Researcher: A single tryptophan stands out among the many leucines of this site, on a glutathione S-transferase from Sphingomonas.

Target sequence: MLDDAQVLTEGPAILQYLADLRPKYGLAPENGSLERVRLQEWLNFITAEIHAGSSPLFDKSLPTAVQETVKAKLFRRLDIVEARLADADYLMGKRFTVADVYLFTVLGWMRFFSIGLDRWPSLPGYMRRVAERPSVSAALAREQEIAPVAE

Starting minibinder, 93 residues: GLTPVRRVRLRETGEELALARGDDGPVVVVLSDDDGRVALEIEPDDPQALYLAFLAVFGDFDDDEDREDLLRFMDALYRAAGDEFEEFLRRFR

Predicted structure:
């Protein structure tokens, strides 16, 4: 019965749950390892500082001074991301993980805020690297097929 | 209660994925296997991350039928997630 399912909430927790369903793809380090805690640090940073930190910018009715304050703090958080990605292909280093799935998604929002990613020299290349992965590329291609469905 | 919208059973693993929705409630993905059922609630501003994560985890099947069934499931999820995201954006117009 669908009604007797155990419910999971919170994106970072759900992402780790999904990663652990198929450990062979290496989308998260082994649970219980220090490397898993490093993943959790990034997932928490993304959700608290970038996702939640940027979501007020969807509200265009906010006073301009408030929007600029939110942007200023967001830019400092993106500086941290830039510093990491200047030295690594992905947040965890050489391996693509669910942290990159999450970061790719929320960085995709920056266009709604009129924030160009070229302010951070490594971010455009990072977005291309993630977008070109087979599973992500397939997802983006299907989004193109479905997205202009309003007609 | 939850009303199923779309379902797929993966032959390679026996897992079932169901896309469901409660009355006025969130879009939910229910995973079922021999050990039980887990429901993943999709936040209105989070659906693309879950969509991409599903494709990263499930999209490299060896079984062609499972892959095609998953892609149809993912289309339904994308449409449901798109409705939730559009609703989210409307709240900030």
């Amino acid at each position: 019965m669908l009604d007797d399912a155990q419910v999971l909430t919170e994106g970072p927790a759900i992402l780790q749950y999904l990663a652990d369903l198929r450990p062979k793809y290496g989308l998260a380090p082994e649970n219980g390892s220090l490397e898993r805690v490093r993943l959790q640090e990034w997932l928490n940073f993304i959700t608290a500082e970038i996702h939640a930190g940027s979501s007020p910018l969807f509200d265009k009715s906010l006073p301009t001074a408030v929007q600029e304050t939110v942007k200023a703090k967001l830019f400092r958080r993106l500086d941290i991301v830039e510093a990491r990605l200047a030295d690594a292909d992905y947040l965890m280093g050489k391996r693509f993980t669910v942290a990159d799935v999450y970061l790719f998604t929320v960085l995709g929002w920056m266009r709604f805020f009129s924030i160009g990613l070229d302010r951070w020299p490594s971010l455009p290349g990072y977005m291309r690297r993630v977008a070109e992965r087979p599973s992500v590329s397939a997802a983006l291609a299907r989004e193109q097929e479905i997205a202009p469905v309003a007609e | 209660g939850l009303t199923p919208v779309r379902r797929v059973r993966l032959r390679e693993t026996g897992e079932e994925l169901a896309l469901a929705r409660g009355d006025d409630g969130p879009v939910v993905v229910v995973l079922s296997d021999d050990d039980g059922r887990v429901a993943l609630e999709i936040e209105p501003d989070d659906p693309q991350a879950l969509y991409l994560a599903f494709l990263a985890v499930f999209g490299d099947f060896d079984d062609d039928e499972d892959r095609e069934d998953l892609l149809r499931f993912m289309d339904a999820l994308y449409r449901a997630a798109g409705d939730e995201f559009e609703e989210f954006l409307r709240r900030f117009r």

How do the two fit together?

Modeller: The binder's fourth strand pairs with the target's strand at Gln6 to Leu8, while its two helices lie against the target's helical surface. The binder's Asp45 touches that tryptophan, Trp109. These structures and all the outcomes are computed, with nothing measured in an assay.

Researcher: What does the binder mutation Ala56→Met do, in the first helix?

Modeller: Predicted affinity increases. Alanine reaches only the target's Leu27, whereas methionine also meets Phe96, Val101 and Val136. The long, flexible, nonpolar side chain probably fills hydrophobic space that a methyl group leaves empty. This design becomes the running best.

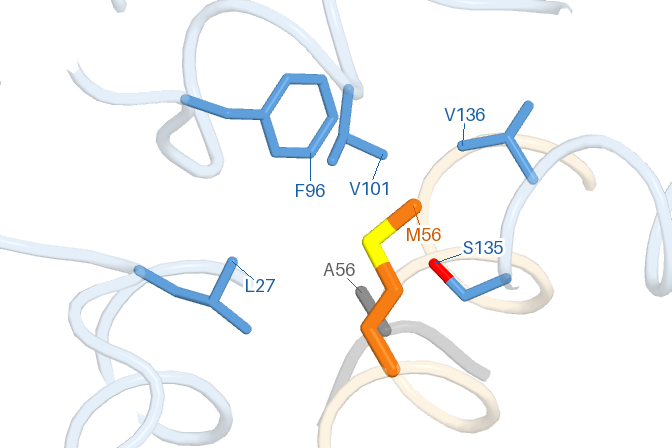
Ala56→Met near the target's Leu27, Phe96, Val101 and Val136, with the old side chain gray, the new one orange and target residues blue. In every panel, a dashed line is a polar contact in that particular model; only those that persist from model to model count as bonds in the text.

Researcher: And Leu55→Ile, next door?

Modeller: The prediction is essentially unchanged. Both isomers rest against the target's Ala139, so moving the branch point seems to matter little. Leu55 stays.

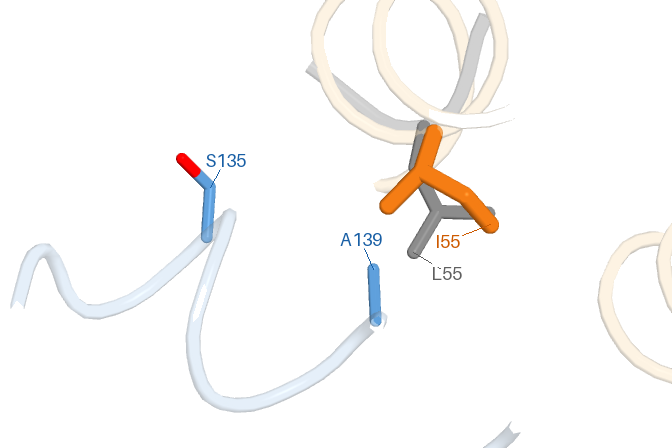
Leu55→Ile beside the target's Ser135 and Ala139.

Researcher: What about Phe58→Val, further along that helix?

Modeller: It is predicted to bind worse. The ring lies against the target's Leu21 and Arg22, while valine makes no lasting contact. The binder's Leu40 and Leu50 also lose some hydrophobic contacts, suggesting that the ring helps seat the surrounding interface. We keep phenylalanine.

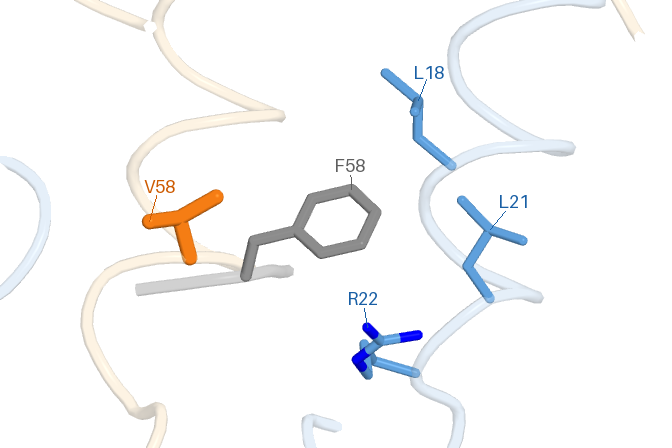
Phe58→Val with the target's Leu18, Leu21 and Arg22.

Researcher: How does Asp60→Ser fare, in the loop after the helix?

Modeller: It comes out far behind in the prediction and is dropped. Aspartate touches the target's Tyr25; serine instead hydrogen-bonds to Ser135, and the whole binder shifts. Some contacts form, but others to the target's Val7 and Leu15 disappear. The new bond apparently cannot make up for the altered seating.

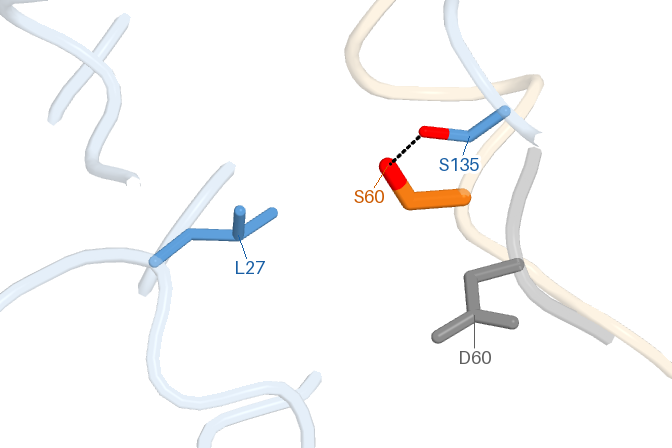
Asp60→Ser near the target's Leu27 and Ser135, with the old binder laid onto the new pose.

Researcher: The next round combines Leu10→Val, Gln48→Ser and Leu71→Ile. What happens?

Modeller: That design is less likely to bind, by the model. Position 10, in the first strand, has no stable target contact either way. Gln48, in the first helix, hydrogen-bonds to the target's Glu143 and rests on Thr105; the shorter serine loses the bond and only grazes Thr105. In the second helix, isoleucine hardly reaches the target's Arg142, which leucine lies against. Either loss could matter, but the round cannot separate them. None of the three is kept.

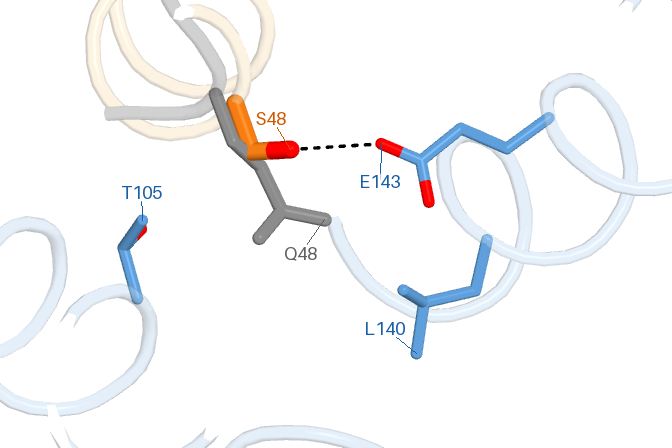
Gln48→Ser with the target's Thr105, Leu140 and Glu143.

Researcher: Now Val57→Lys, in the first helix?

Modeller: Predicted affinity decreases sharply. Valine nestles against the target's Leu18 and Arg22. Lysine gives up that packing and brings a positive charge close to the arginine, so repulsion probably compounds the lost nonpolar contact. Val57 remains.

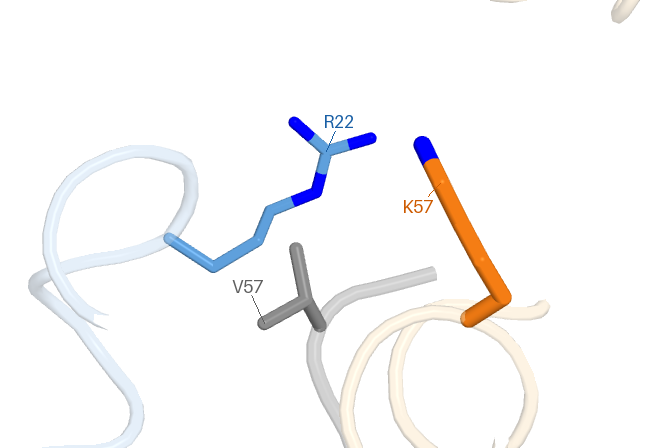
Val57→Lys beside the target's Arg22, with the old binder laid onto the new pose.

Researcher: What comes of Val28→Phe, on the third strand?

Modeller: This one comes out ahead in the prediction and becomes the running best. Valine has no consistent target contact, and the larger ring just brushes the target's Val7. Elsewhere, the binder's Arg37 gains the target's Leu2, while contacts from Leu31 and Glu41 fade. A little more nonpolar cover may help, but the contacts don't clearly explain the gain.

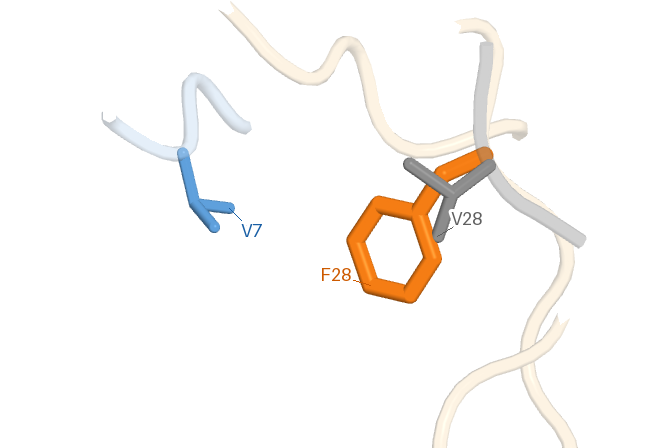
Val28→Phe next to the target's Val7.

Researcher: Glu41→Arg reverses a charge on the fourth strand. What is the result?

Modeller: There is no appreciable change in predicted affinity. Both residues touch the target's Thr9 and make a backbone hydrogen bond with Leu8. Strand pairing uses main-chain atoms, which may be why the charge matters so little. Glu41 stays.

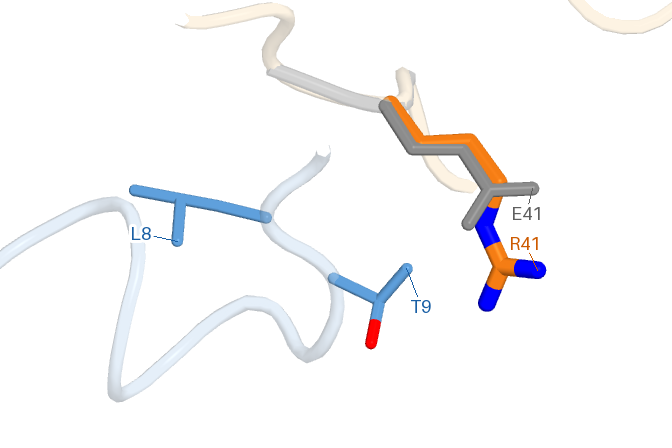
Glu41→Arg with the target's Leu8 and Thr9.

Researcher: And Ala39→Tyr, on the same strand?

Modeller: It is computed to be strongly unfavorable. Alanine touches the target's Val7 and pairs through its backbone with Gln6 and Leu8. Tyrosine keeps all that, adds contacts with the target's Met1, Leu2, Asp3 and Gln6, and hydrogen-bonds to the Met1 backbone. However, the binder's Leu2, Pro4 and Ala18 lose their interactions with that N-terminal stretch. The bulky ring probably crowds it out of place, so more contacts at one residue need not mean a better fit. Alanine is retained.

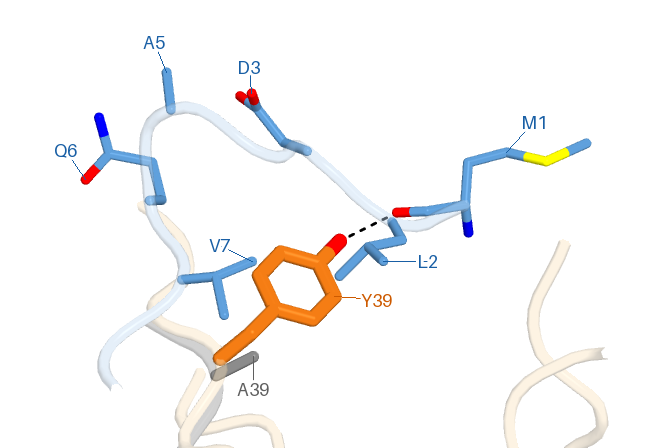
Ala39→Tyr among the target's Met1, Leu2, Asp3, Gln6 and Val7.

Researcher: What about Ala18→Val, on the second strand?

Modeller: The two designs are level in the prediction. Either side chain touches the target's Leu2, and the extra carbons find no new partner. The running best keeps Ala18.

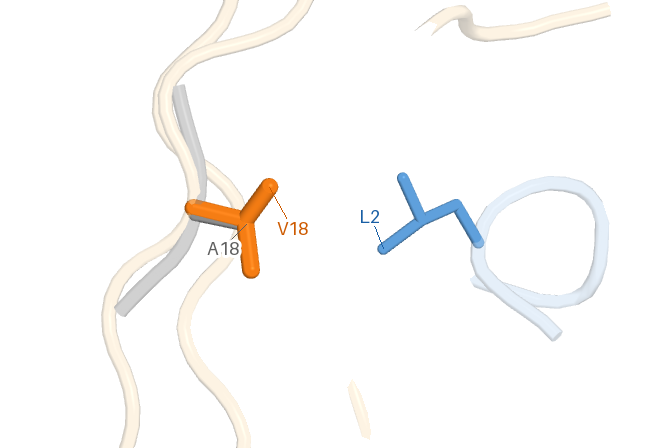
Ala18→Val beside the target's Leu2.

Researcher: How does a round with Arg37→Met, Leu55→Ala and Leu71→Asn turn out?

Modeller: The combination is predicted to bind better, and all three mutations enter the running best. On the fourth strand, methionine loses arginine's salt bridge to the target's Asp4 and its hydrogen bond to the Met1 backbone. It still lies against Met1, Leu2 and Ala5 and pairs with Gln6.

Ala55 only skims the target's Ala139, but the binder's Tyr51 gains a hydrogen bond to that residue's backbone, perhaps because it has more room. Asn71 keeps leucine's contact with the target's Arg142 and adds a hydrogen bond, which suits an amide facing a guanidinium group. No single mutation can take the credit.

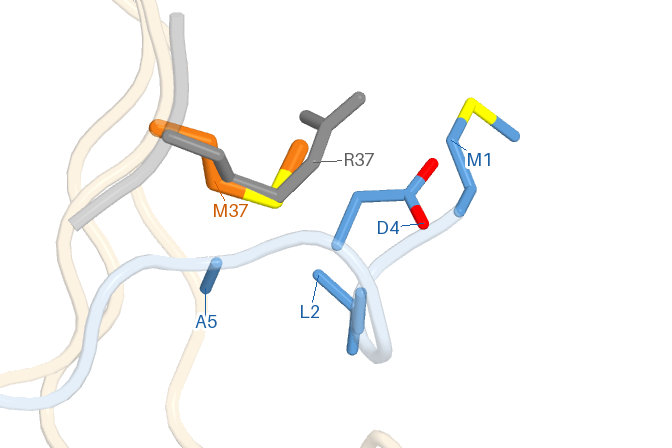
Arg37→Met with the target's Met1, Leu2, Asp4 and Ala5.

Researcher: Then Met37→Lys, Asp45→Pro and Asp60→Pro together?

Modeller: The set is computed to be unfavorable and is not kept. Lysine restores the salt bridge to the target's Asp4 and the bond to the Met1 backbone. In the loops, Pro45 sits against the target's His51 and Trp109, and Pro60 against Tyr25, all of which the aspartates now touch only lightly. Yet the binder's Asp46 loses a hydrogen bond to the target's Thr105, and Tyr51 loses its bond to Ala139. Proline restricts the backbone and might strain the loops, though this round alone cannot assign the blame.

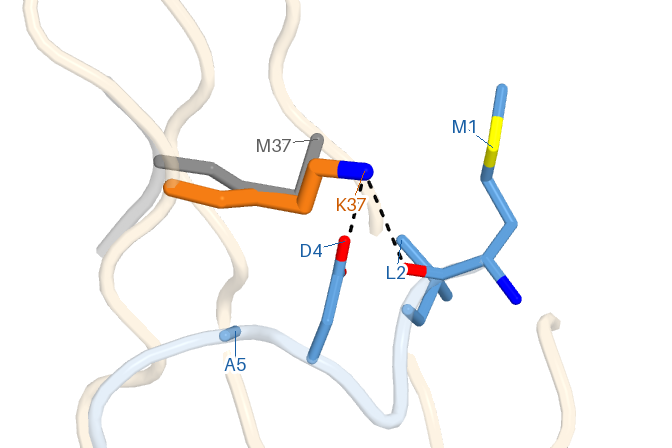
Met37→Lys, one of three mutations in this round, near the target's Met1, Leu2, Asp4 and Ala5.

Researcher: What does Met37→Lys do by itself?

Modeller: Predicted affinity holds steady, so Met37 stays. Lysine again trades packing against the target's Met1 for a bond to its backbone and a salt bridge to Asp4, apparently an even exchange. That points to one or both prolines as the source of the previous decrease.

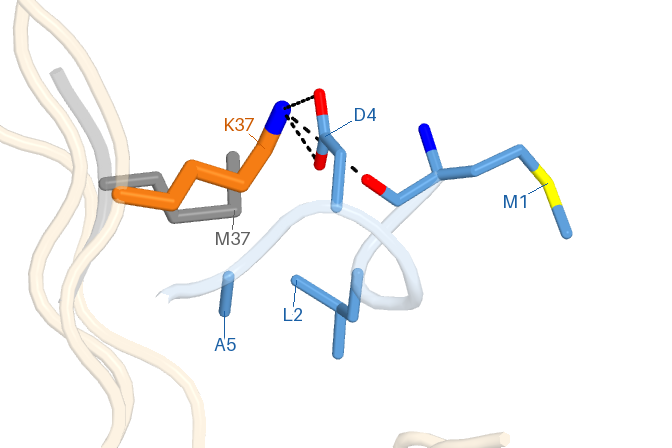
Met37→Lys alone, with the target's Met1, Leu2, Asp4 and Ala5.

Researcher: And Gln48→Arg, in the first helix?

Modeller: It is about as likely to bind, by the model. Arginine keeps the contact with the target's Thr105 and replaces the hydrogen bond to Glu143 with a salt bridge. Meanwhile, the binder's Asn71 loses its bond to the target's Arg142, which may offset any benefit. We keep Gln48.

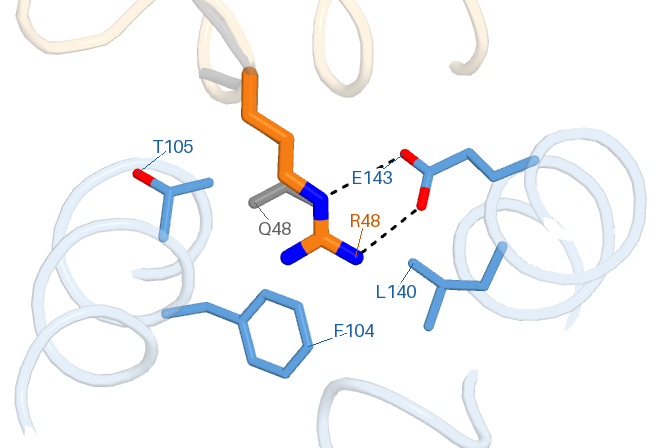
Gln48→Arg with the target's Phe104, Thr105, Leu140 and Glu143.

Researcher: What about Pro4→Ile, on the first strand?

Modeller: The effect is computed to be neutral. Both nonpolar side chains touch the target's Leu2. Contacts with the target's Asp3 and Val136 drop away elsewhere, without evident cost. Pro4 is retained.

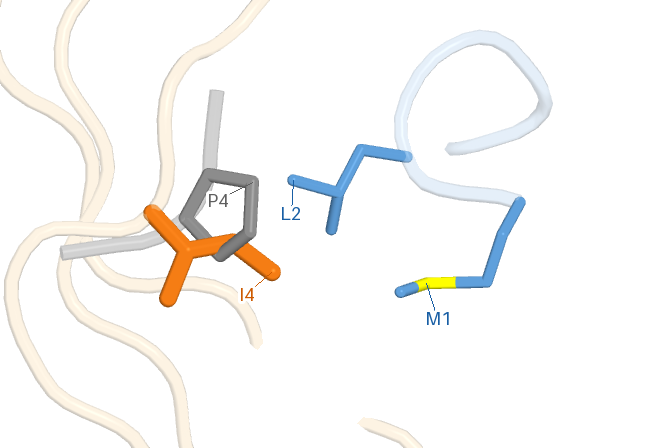
Pro4→Ile near the target's Met1 and Leu2.

Researcher: Which design is best overall?

Modeller: The one carrying Val28→Phe, Arg37→Met, Leu55→Ala, Ala56→Met and Leu71→Asn. It is predicted to bind far better than the start, and the model is confident in its interface.

Final sequence: GLTPVRRVRLRETGEELALARGDDGPVFVVLSDDDGMVALEIEPDDPQALYLAFAMVFGDFDDDEDREDLNRFMDALYRAAGDEFEEFLRRFR

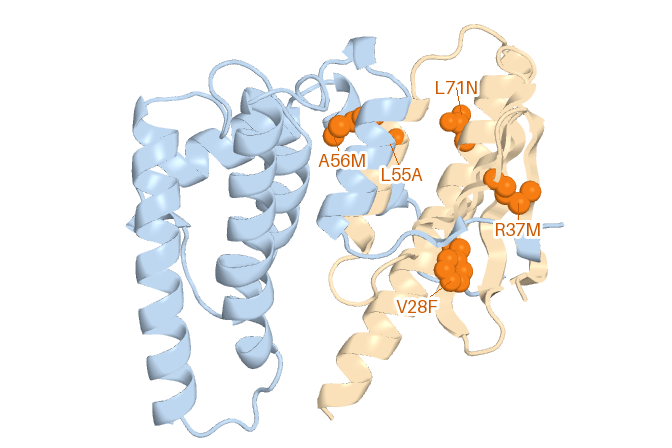
The whole final complex, with the target pale blue, the binder pale orange and side chains that differ from the start as orange spheres.

Researcher: So what does this target want from a binder?

Modeller: The predictions favor a strand paired with the target's Gln6 to Leu8, with a small residue at binder position 39 and more freedom at 37 and 41. Beside it, Phe28 is preferred to valine.

On the binder's first helix, they favor a long hydrophobic side chain at 56, reaching the target's Leu27, Phe96, Val101 and Val136. Position 57 suits a nonpolar residue against Leu18, and 58 a large ring against Leu21.

Polar partners complete the modelled interface. Glutamine or arginine at binder position 48 reaches the target's Glu143, while the binder's Asn71 and Asp75 meet Arg142, although their separate contributions are untested.

The predictions argue against bulk at 39, a positive charge at 57 beside the target's Arg22, shrinking Phe58, serine in place of Asp60, and prolines at 45 and 60 together.